Target, an AAA+ ATPase domain-containing protein from Loigolactobacillus rennini: MPILLLSGPANVGKTTLIKQALIEKQLQPAGIFSQPIAGVGFALYPAAQLVAPQSQPATHIFIDRRYQPTWIKPQLFANYGVKLLTAARWAPVVLLDEIGGVDLLAPQFYAALLSLLAQPIKIIGVIKSTTNYRKQKQRQHFDVTRQRHALWQQVQRQRGQIVTVNQNQTAVYQQLSQFLTATNNF

Starting minibinder: MSSFYKLFQKLFEDDELFEIFMELFAKFLKKFLKLKKSNPDGYDEKEFQKIVAKFFKKIEKLLKEFIKKQ

Predicted structure:
């Protein structure tokens, strides 16, 4: 199993569980990490930022709530995100946190994401839940439903797993830890 | 991180190499969009795998040429 993605409600601790597992295994991932920026919104970072944060101003803000209406910048996924995904092809572990939302508005990122998921590499991450997608679709008036379906199909074709995180975090953490330790025979 | 990952980061600091990468990616994207047009709700996985493998093979070749210059 080369792909393990967490899904579930916002603020249930999905990213924290992944961070703890990566730190425990002393792994630095390639790929992407969407970091919340207090008072601003969300910025896109290289995945290593999750486990080895650097103190510097956010530069790739793709959701900016300081604007009315909220300014969403899919173009950052189309160029910077594609760069990060393409480089990740040769990494031993890849983090994709979070995919399946506004990132899919960029056809360049959508194509790069599906291509990476098709590669013989170990991928851990967070995929936006259907519930949270529907809320954001309504609030921010965008539609990536077809792209989300293709994303799920590609995970299934690679025999990956999508795990819903609710209240049983201990079992999820054990699964993350076992996944990160396992040797993948591609 | 592998040596290719580190070299990929340096590739984006070189304007000429970055332009070549963008051309390779644009060719891949065109093939991907054509595949999606022919199969709007899905796509032929074997054909998808072929265009993806070709894209990454070309990127690997580009990185190997960069190594020879360094």
């Amino acid at each position: 199993m080369p792909i393990l993605l967490l899904s579930g409600p916002a603020n249930v601790g999905k990213t924290t569980l992944i961070k703890q597992a990566l730190i425990e295994k002393q792994l630095q991932p390639a790929g992407i990490f969407s970091q919340p920026i207090a008072g601003v919104g969300f910025a896109l970072y290289p995945a290593a930022q999750l486990v080895a944060p650097q103190s510097q101003p956010a530069t790739h803000i793709f959701i900016d709530r300081r604007y009315q209406p909220t300014w969403i910048k899919p173009q950052l996924f189309a160029n910077y995100g594609v760069k990060l995904l393409t480089a990740a092809r040769w990494a031993p572990v890849v983090l994709l946190d979070e995919i399946g939302g506004v990132d899919l508005l960029a056809p360049q990122f959508y194509a790069a994401l599906l291509s990476l998921l098709a590669q013989p590499i170990k991928i851990i991450g967070v995929i936006k839940s259907t519930t949270n997608y529907r809320k954001q679709k309504q609030r921010q008036h965008f539609d990536v439903t077809r792209q989300r379906h293709a994303l799920w199909q590609q995970v299934q074709r690679q025999r990956g797993q999508i795990v819903t995180v609710n209240q049983n975090q201990t079992a999820v953490y054990q699964q993350l830890s076992q996944f990160l330790t396992a040797t993948n025979n591609f | 991180m592998s040596s290719f990952y580190k070299l990929f980061q340096k590739l984006f600091e070189d304007d000429e190499l970055f332009e070549i990468f963008m051309e390779l990616f644009a060719k891949f994207l065109k093939k991907f969009l054509k595949l999606k047009k022919s199969n709007p709700d899905g796509y032929d996985e074997k054909e998808f795998q072929k265009i993806v493998a070709k894209f990454f093979k070309k990127i690997e070749k580009l990185l190997k040429e960069f190594i020879k210059k360094q």

All structures and binding effects described here are computed and would need to be confirmed by experiment.

## Round 1

V52S alters helix 3 of the binder, where Val52 rests against target Ser115. Predicted affinity improves over the starting design, and the variant becomes the baseline. Ser52 keeps the contact and adds a hydrogen bond, while binder Phe28 also reaches Ser115. A small hydroxyl probably suits this polar neighbor better than valine does.

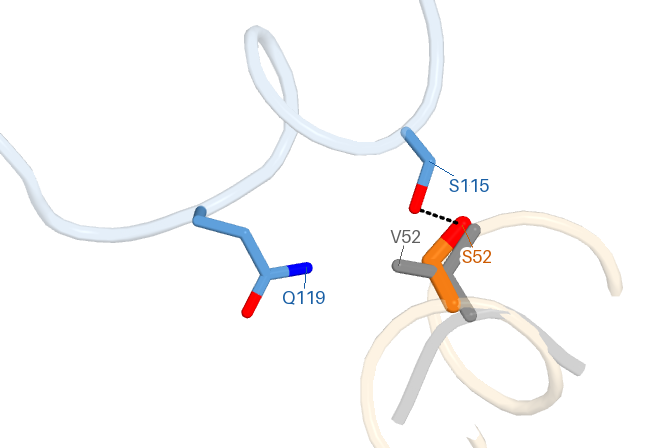
V52S beside target Ser115 and Gln119, with the old side chain gray, the new one orange and target residues blue. Throughout, dashed lines are the polar contacts of just the one model drawn; the text counts only contacts that most of the models share.

## Round 2

F48I+F56M changes two helix 3 aromatics: Phe48 contacts target Leu114 and Ser115, and Phe56 spans Thr86, Arg89, Trp90, Ser115, Leu116 and Gln119. With both in place, the target is predicted to be engaged far worse than by the baseline. No reliable pose emerges. Lost ring surface is a plausible cause, at either position or both.

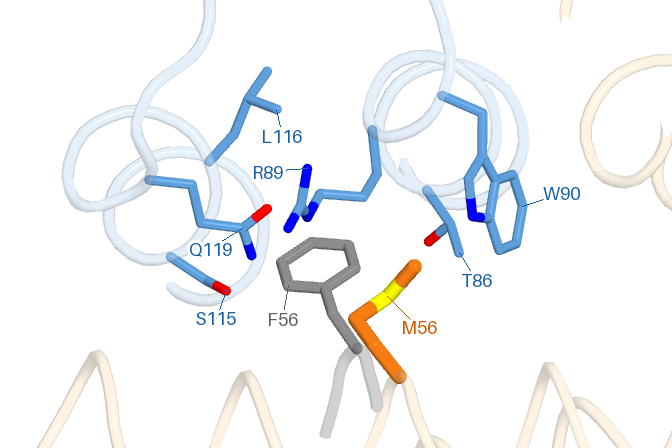
F56M with target Thr86, Arg89, Trp90, Ser115, Leu116 and Gln119.

## Round 3

F25I+L63V replaces Phe25 in helix 2, which lies against target Val82, Gln108 and Ala112, and Leu63 in helix 3, which touches target Trp90. The variant's affinity is estimated to be far below the baseline's, and its placement is uncertain. Both new side chains are smaller and β-branched, which may loosen packing and strain the helices.

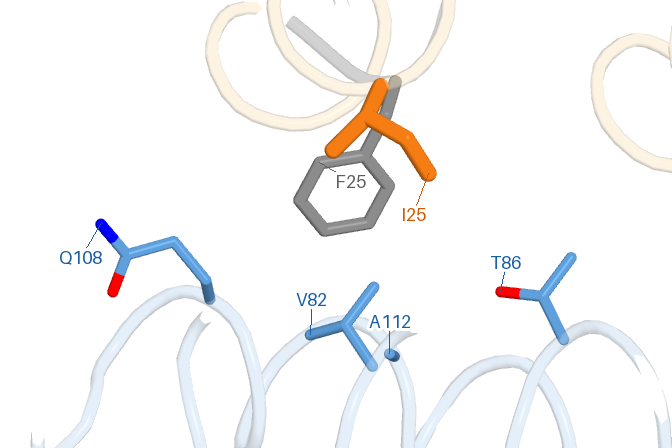
F25I overlaid on the baseline pose, with target Val82, Thr86, Gln108 and Ala112.

## Round 4

F25Y alone adds a hydroxyl to the ring that meets target Val82, Gln108 and Ala112. The computed effect on binding is strongly detrimental, leaving no dependable pose. The site probably lacks room or a hydrogen-bonding partner for the hydroxyl. Together with round 3, this suggests a close fit to phenylalanine.

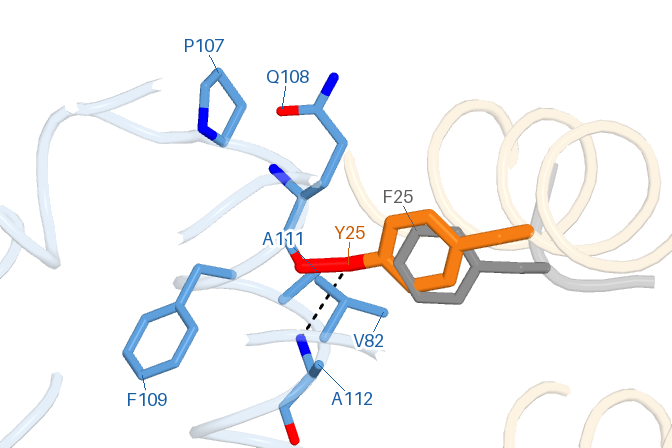
F25Y with target Val82, Pro107, Gln108, Phe109, Ala111 and Ala112.

## Round 5

Consider F12H+A53V+F55L. Phe12 in helix 1 contacts target Lys83; in helix 3, Ala53 grazes target Gln119 and Phe55 meets Thr86. Relative to the baseline, predicted affinity is sharply lowered, and the binder cannot be placed reliably. Removing two phenylalanines may weaken both the interface and the binder's core, but the three effects cannot be separated.

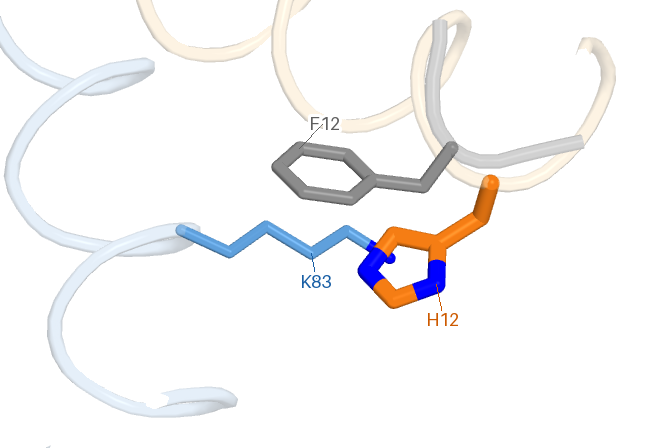
F12H overlaid on the baseline pose, with target Lys83.

## Round 6

F8M+F32K replaces Phe8 in helix 1, next to target Thr86 and Ala87, and Phe32 in helix 2, next to target Tyr110, Ala111 and Leu114. Predicted affinity is greatly diminished versus the baseline, with no well-defined complex. Lysine would bring a charge to a largely nonpolar patch, although the methionine may also contribute.

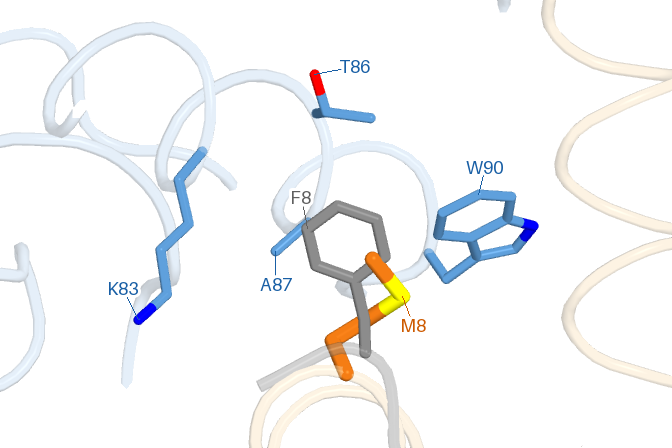
F8M overlaid on the baseline pose, with target Lys83, Thr86, Ala87 and Trp90.

## Round 7

E60R reverses the charge of a helix 3 residue that only brushes target Trp90. With it in place, the modelled binder engages the target worse than the baseline does. Arg60 is just as peripheral, so the contacts do not explain the loss.

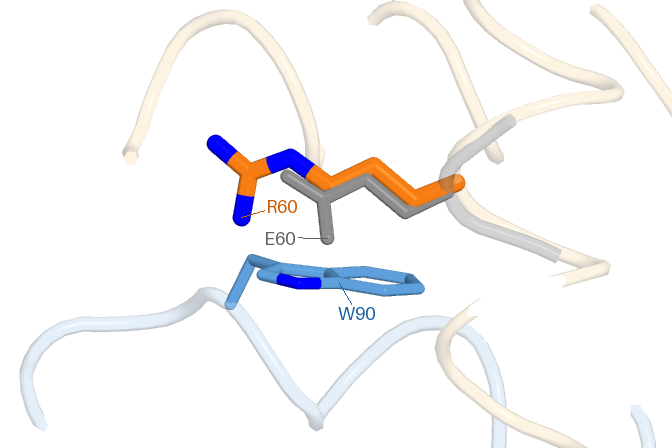
E60R beside target Trp90.

## Round 8

F25R+E45F replaces the ring against target Val82, Gln108 and Ala112, along with Glu45 in helix 3, which forms a salt bridge with target Arg157. Affinity is estimated to be much lower than the baseline's, and no trustworthy pose results. Arginine probably fits poorly where even tyrosine is disfavored, and phenylalanine cannot form the salt bridge; either could matter.

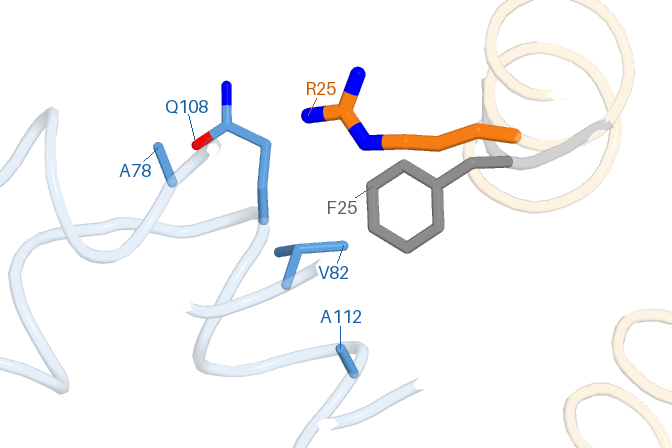
F25R overlaid on the baseline pose, with target Ala78, Val82, Gln108 and Ala112.

## Round 9

F32W enlarges the ring that sits on target Tyr110, Ala111 and Leu114. The predicted effect on binding is detrimental. Trp32 keeps the first two contacts, but both it and binder Tyr43 lose Leu114, while binder Phe18 gains target Lys83. The bulkier indole seems to seat less well on this patch.

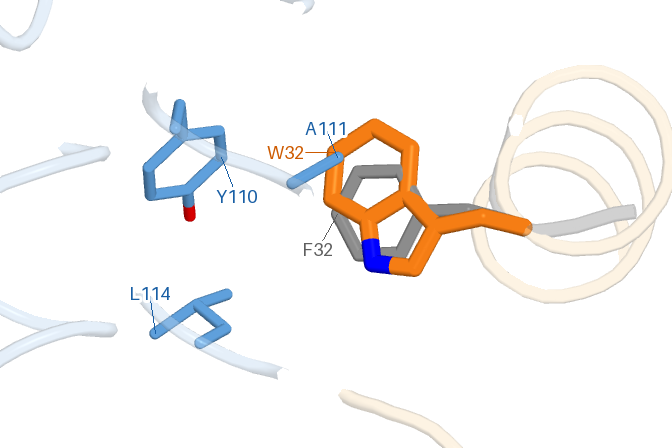
F32W with target Tyr110, Ala111 and Leu114.

## Round 10

Consider K36H+K37S, in helix 2. Lys36 makes only glancing contact with target Tyr110, and Lys37 has no stable partner on the target. Relative to the baseline, predicted affinity is raised, and both replacements are carried forward. His36 now lies against Tyr110, while Ser37 has no steady contact. Ring-to-ring packing may help, as may shedding positive charge near target Arg146, but neither replacement is tested alone.

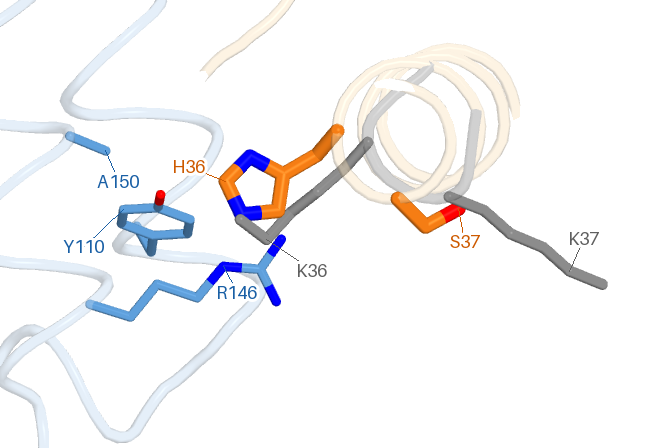
K36H+K37S with target Tyr110, Arg146 and Ala150.

## Round 11

E60R is applied to the updated baseline, in which Glu60 rests against target Trp90. Predicted affinity is again diminished. Arg60 keeps that contact, but binder Glu45 loses its salt bridge to target Arg157, and binder Phe56 loses target Leu116. Helix 3 may shift, though the repeated penalty could also reflect an unfavorable added positive charge.

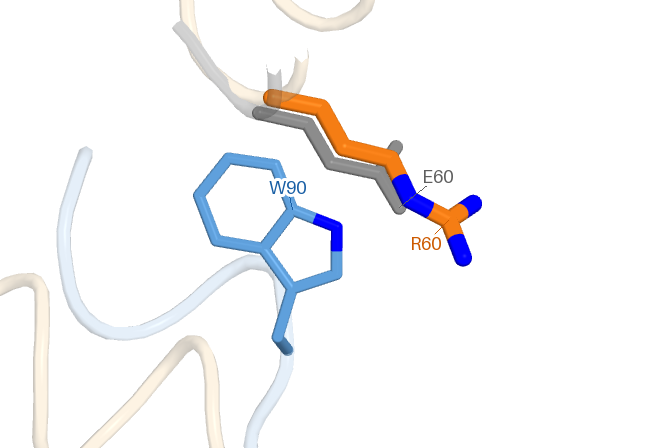
E60R next to target Trp90.

## Round 12

A53N lengthens a helix 3 side chain that scarcely reaches target Gln119. With it in place, the target is predicted to be engaged better, and the variant becomes the baseline. Asn53 hydrogen-bonds to Gln119, and binder Gln49 gains a hydrogen bond to the backbone of target Ala118. The amide probably supplies the reach and polarity that alanine lacks.

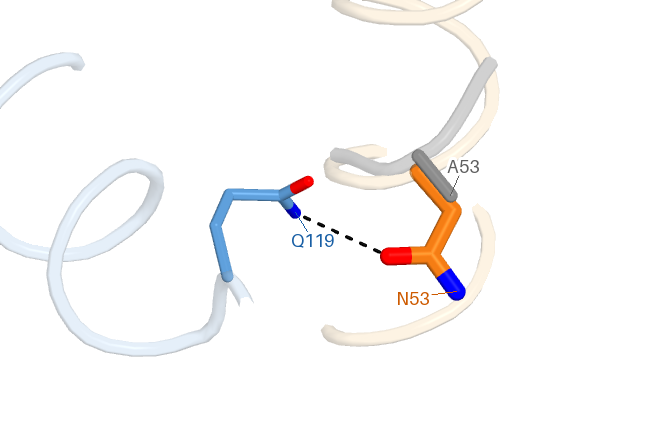
A53N beside target Gln119.

## Round 13

F4K+F8I+K64D replaces two helix 1 rings, Phe4 on target Trp90 and Phe8 on target Thr86 and Ala87, plus Lys64, which has no lasting target contact. Affinity is estimated to be higher than the baseline's, and all three are retained. Lys4 still touches Trp90, Ile8 adds Trp90 to that position's contacts, and Asp64 stays clear. Binder Phe12 gains Thr86, while binder Phe56 loses Trp90. Repacking around Trp90 may explain the gain, but no single replacement can be credited.

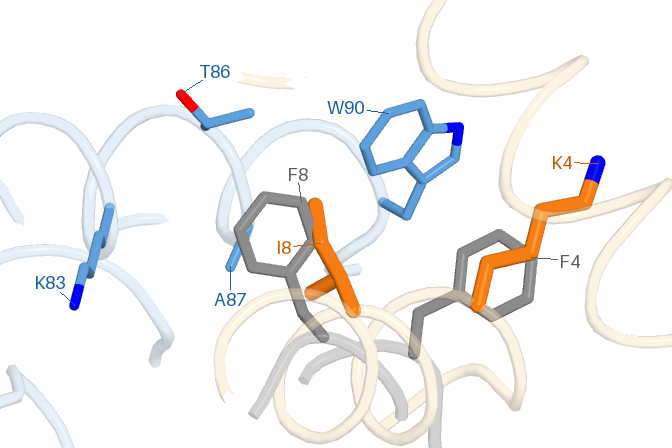
F4K and F8I with target Lys83, Thr86, Ala87 and Trp90.

## Round 14

P40Y+E45D changes a loop proline without steady target contact and shortens the glutamate paired with target Arg157. The computed effect on binding is about neutral, and the baseline is unchanged. Tyr40 contacts target Arg146, while Asp45 touches Arg157 without a salt bridge. The gain and loss may offset each other, or both may be minor.

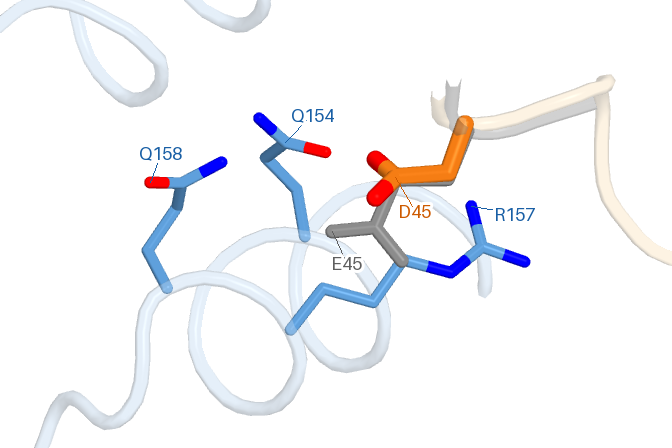
E45D with target Gln154, Arg157 and Gln158.

## Round 15

Consider F28V, which replaces a helix 2 ring lying on target Ala111 and Ser115. Relative to the baseline, predicted affinity is greatly lowered. Val28 makes no steady target contact and is probably too short to fill the space. Binder Phe21 gains target Val82, and binder Ser52 hydrogen-bonds to target Gln119 and the Ser115 backbone, but these do not compensate.

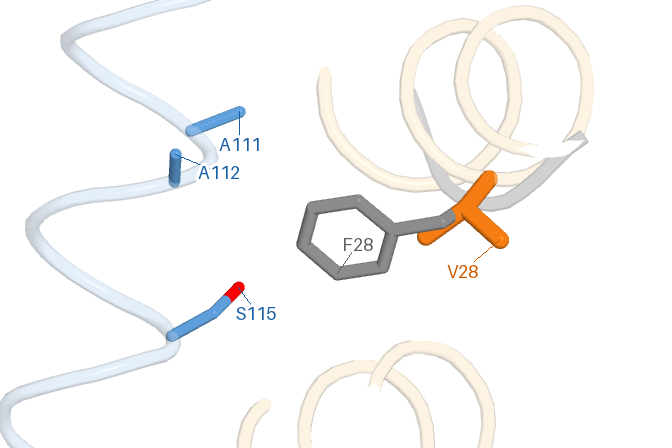
F28V with target Ala111, Ala112 and Ser115.

## Round 16

L29A+E60R trims Leu29 in helix 2, which contacts target Gln108, and replaces Glu60 at the edge of target Trp90. Predicted affinity is much diminished versus the baseline. Ala29 loses its contact, and Arg60 remains marginal. Binder Phe12, Phe21 and Leu33 gain contacts, but binder Ser2 loses its hydrogen bond to the Trp90 backbone, and Ile8 and Ser52 lose packing. The drop exceeds those with E60R alone on earlier baselines, suggesting that the leucine matters too.

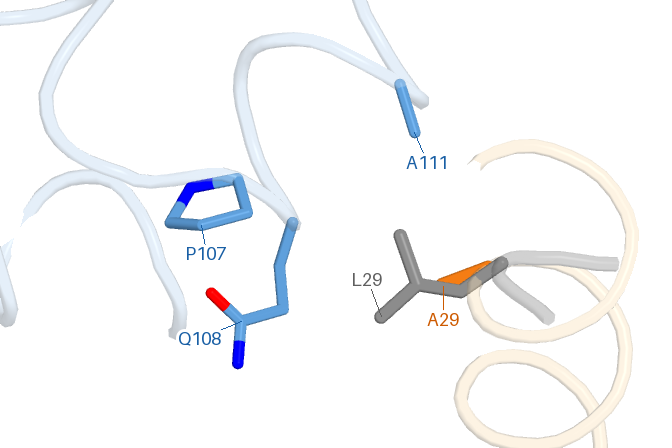
L29A with target Pro107, Gln108 and Ala111.

## Final design and target preferences

The best design comes from round 13 and carries F4K+F8I+K36H+K37S+V52S+A53N+K64D. It is predicted to bind far better than the starting design, with a confidently modelled interface.

Final sequence: MSSKYKLIQKLFEDDELFEIFMELFAKFLKKFLKLHSSNPDGYDEKEFQKISNKFFKKIEKLLDEFIKKQ

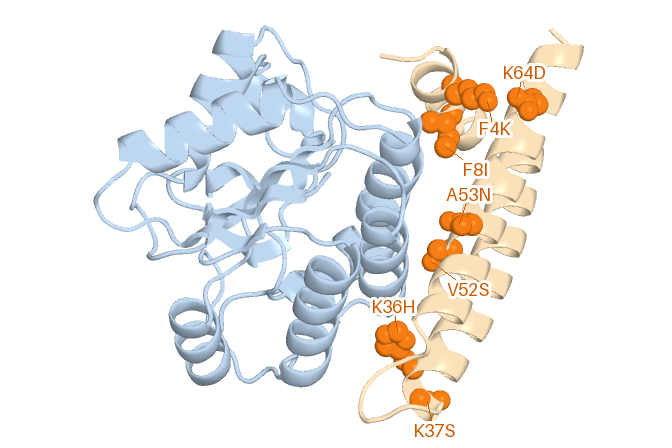
The final complex, with the target pale blue, the binder pale orange and side chains that differ from the start as orange spheres.

The predictions favor a phenylalanine-rich face against the target helices bearing Val82 to Trp90 and Gln108 to Ser115. The clearest cases are binder Phe25, Phe28 and Phe32, whose rings cover small residues such as target Ala111 and Ala112. Binder Phe12, Phe48, Phe55, Phe56, Leu29 and Leu63 also appear worth keeping, although they are changed only in combinations. Near target Trp90, binder positions 4 and 8 need not be aromatic, since lysine and isoleucine serve there together.

Around this core, the predictions favor small polar side chains: binder Ser52 at target Ser115 and Asn53 at target Gln119. Binder His36 appears to suit target Tyr110, where it both packs and hydrogen-bonds in the final model. Binder Glu45 pairs with target Arg157, though this salt bridge may be dispensable. The changes to avoid are shrinking Phe28, enlarging Phe32, adding even a hydroxyl to Phe25 and placing arginine at binder position 60.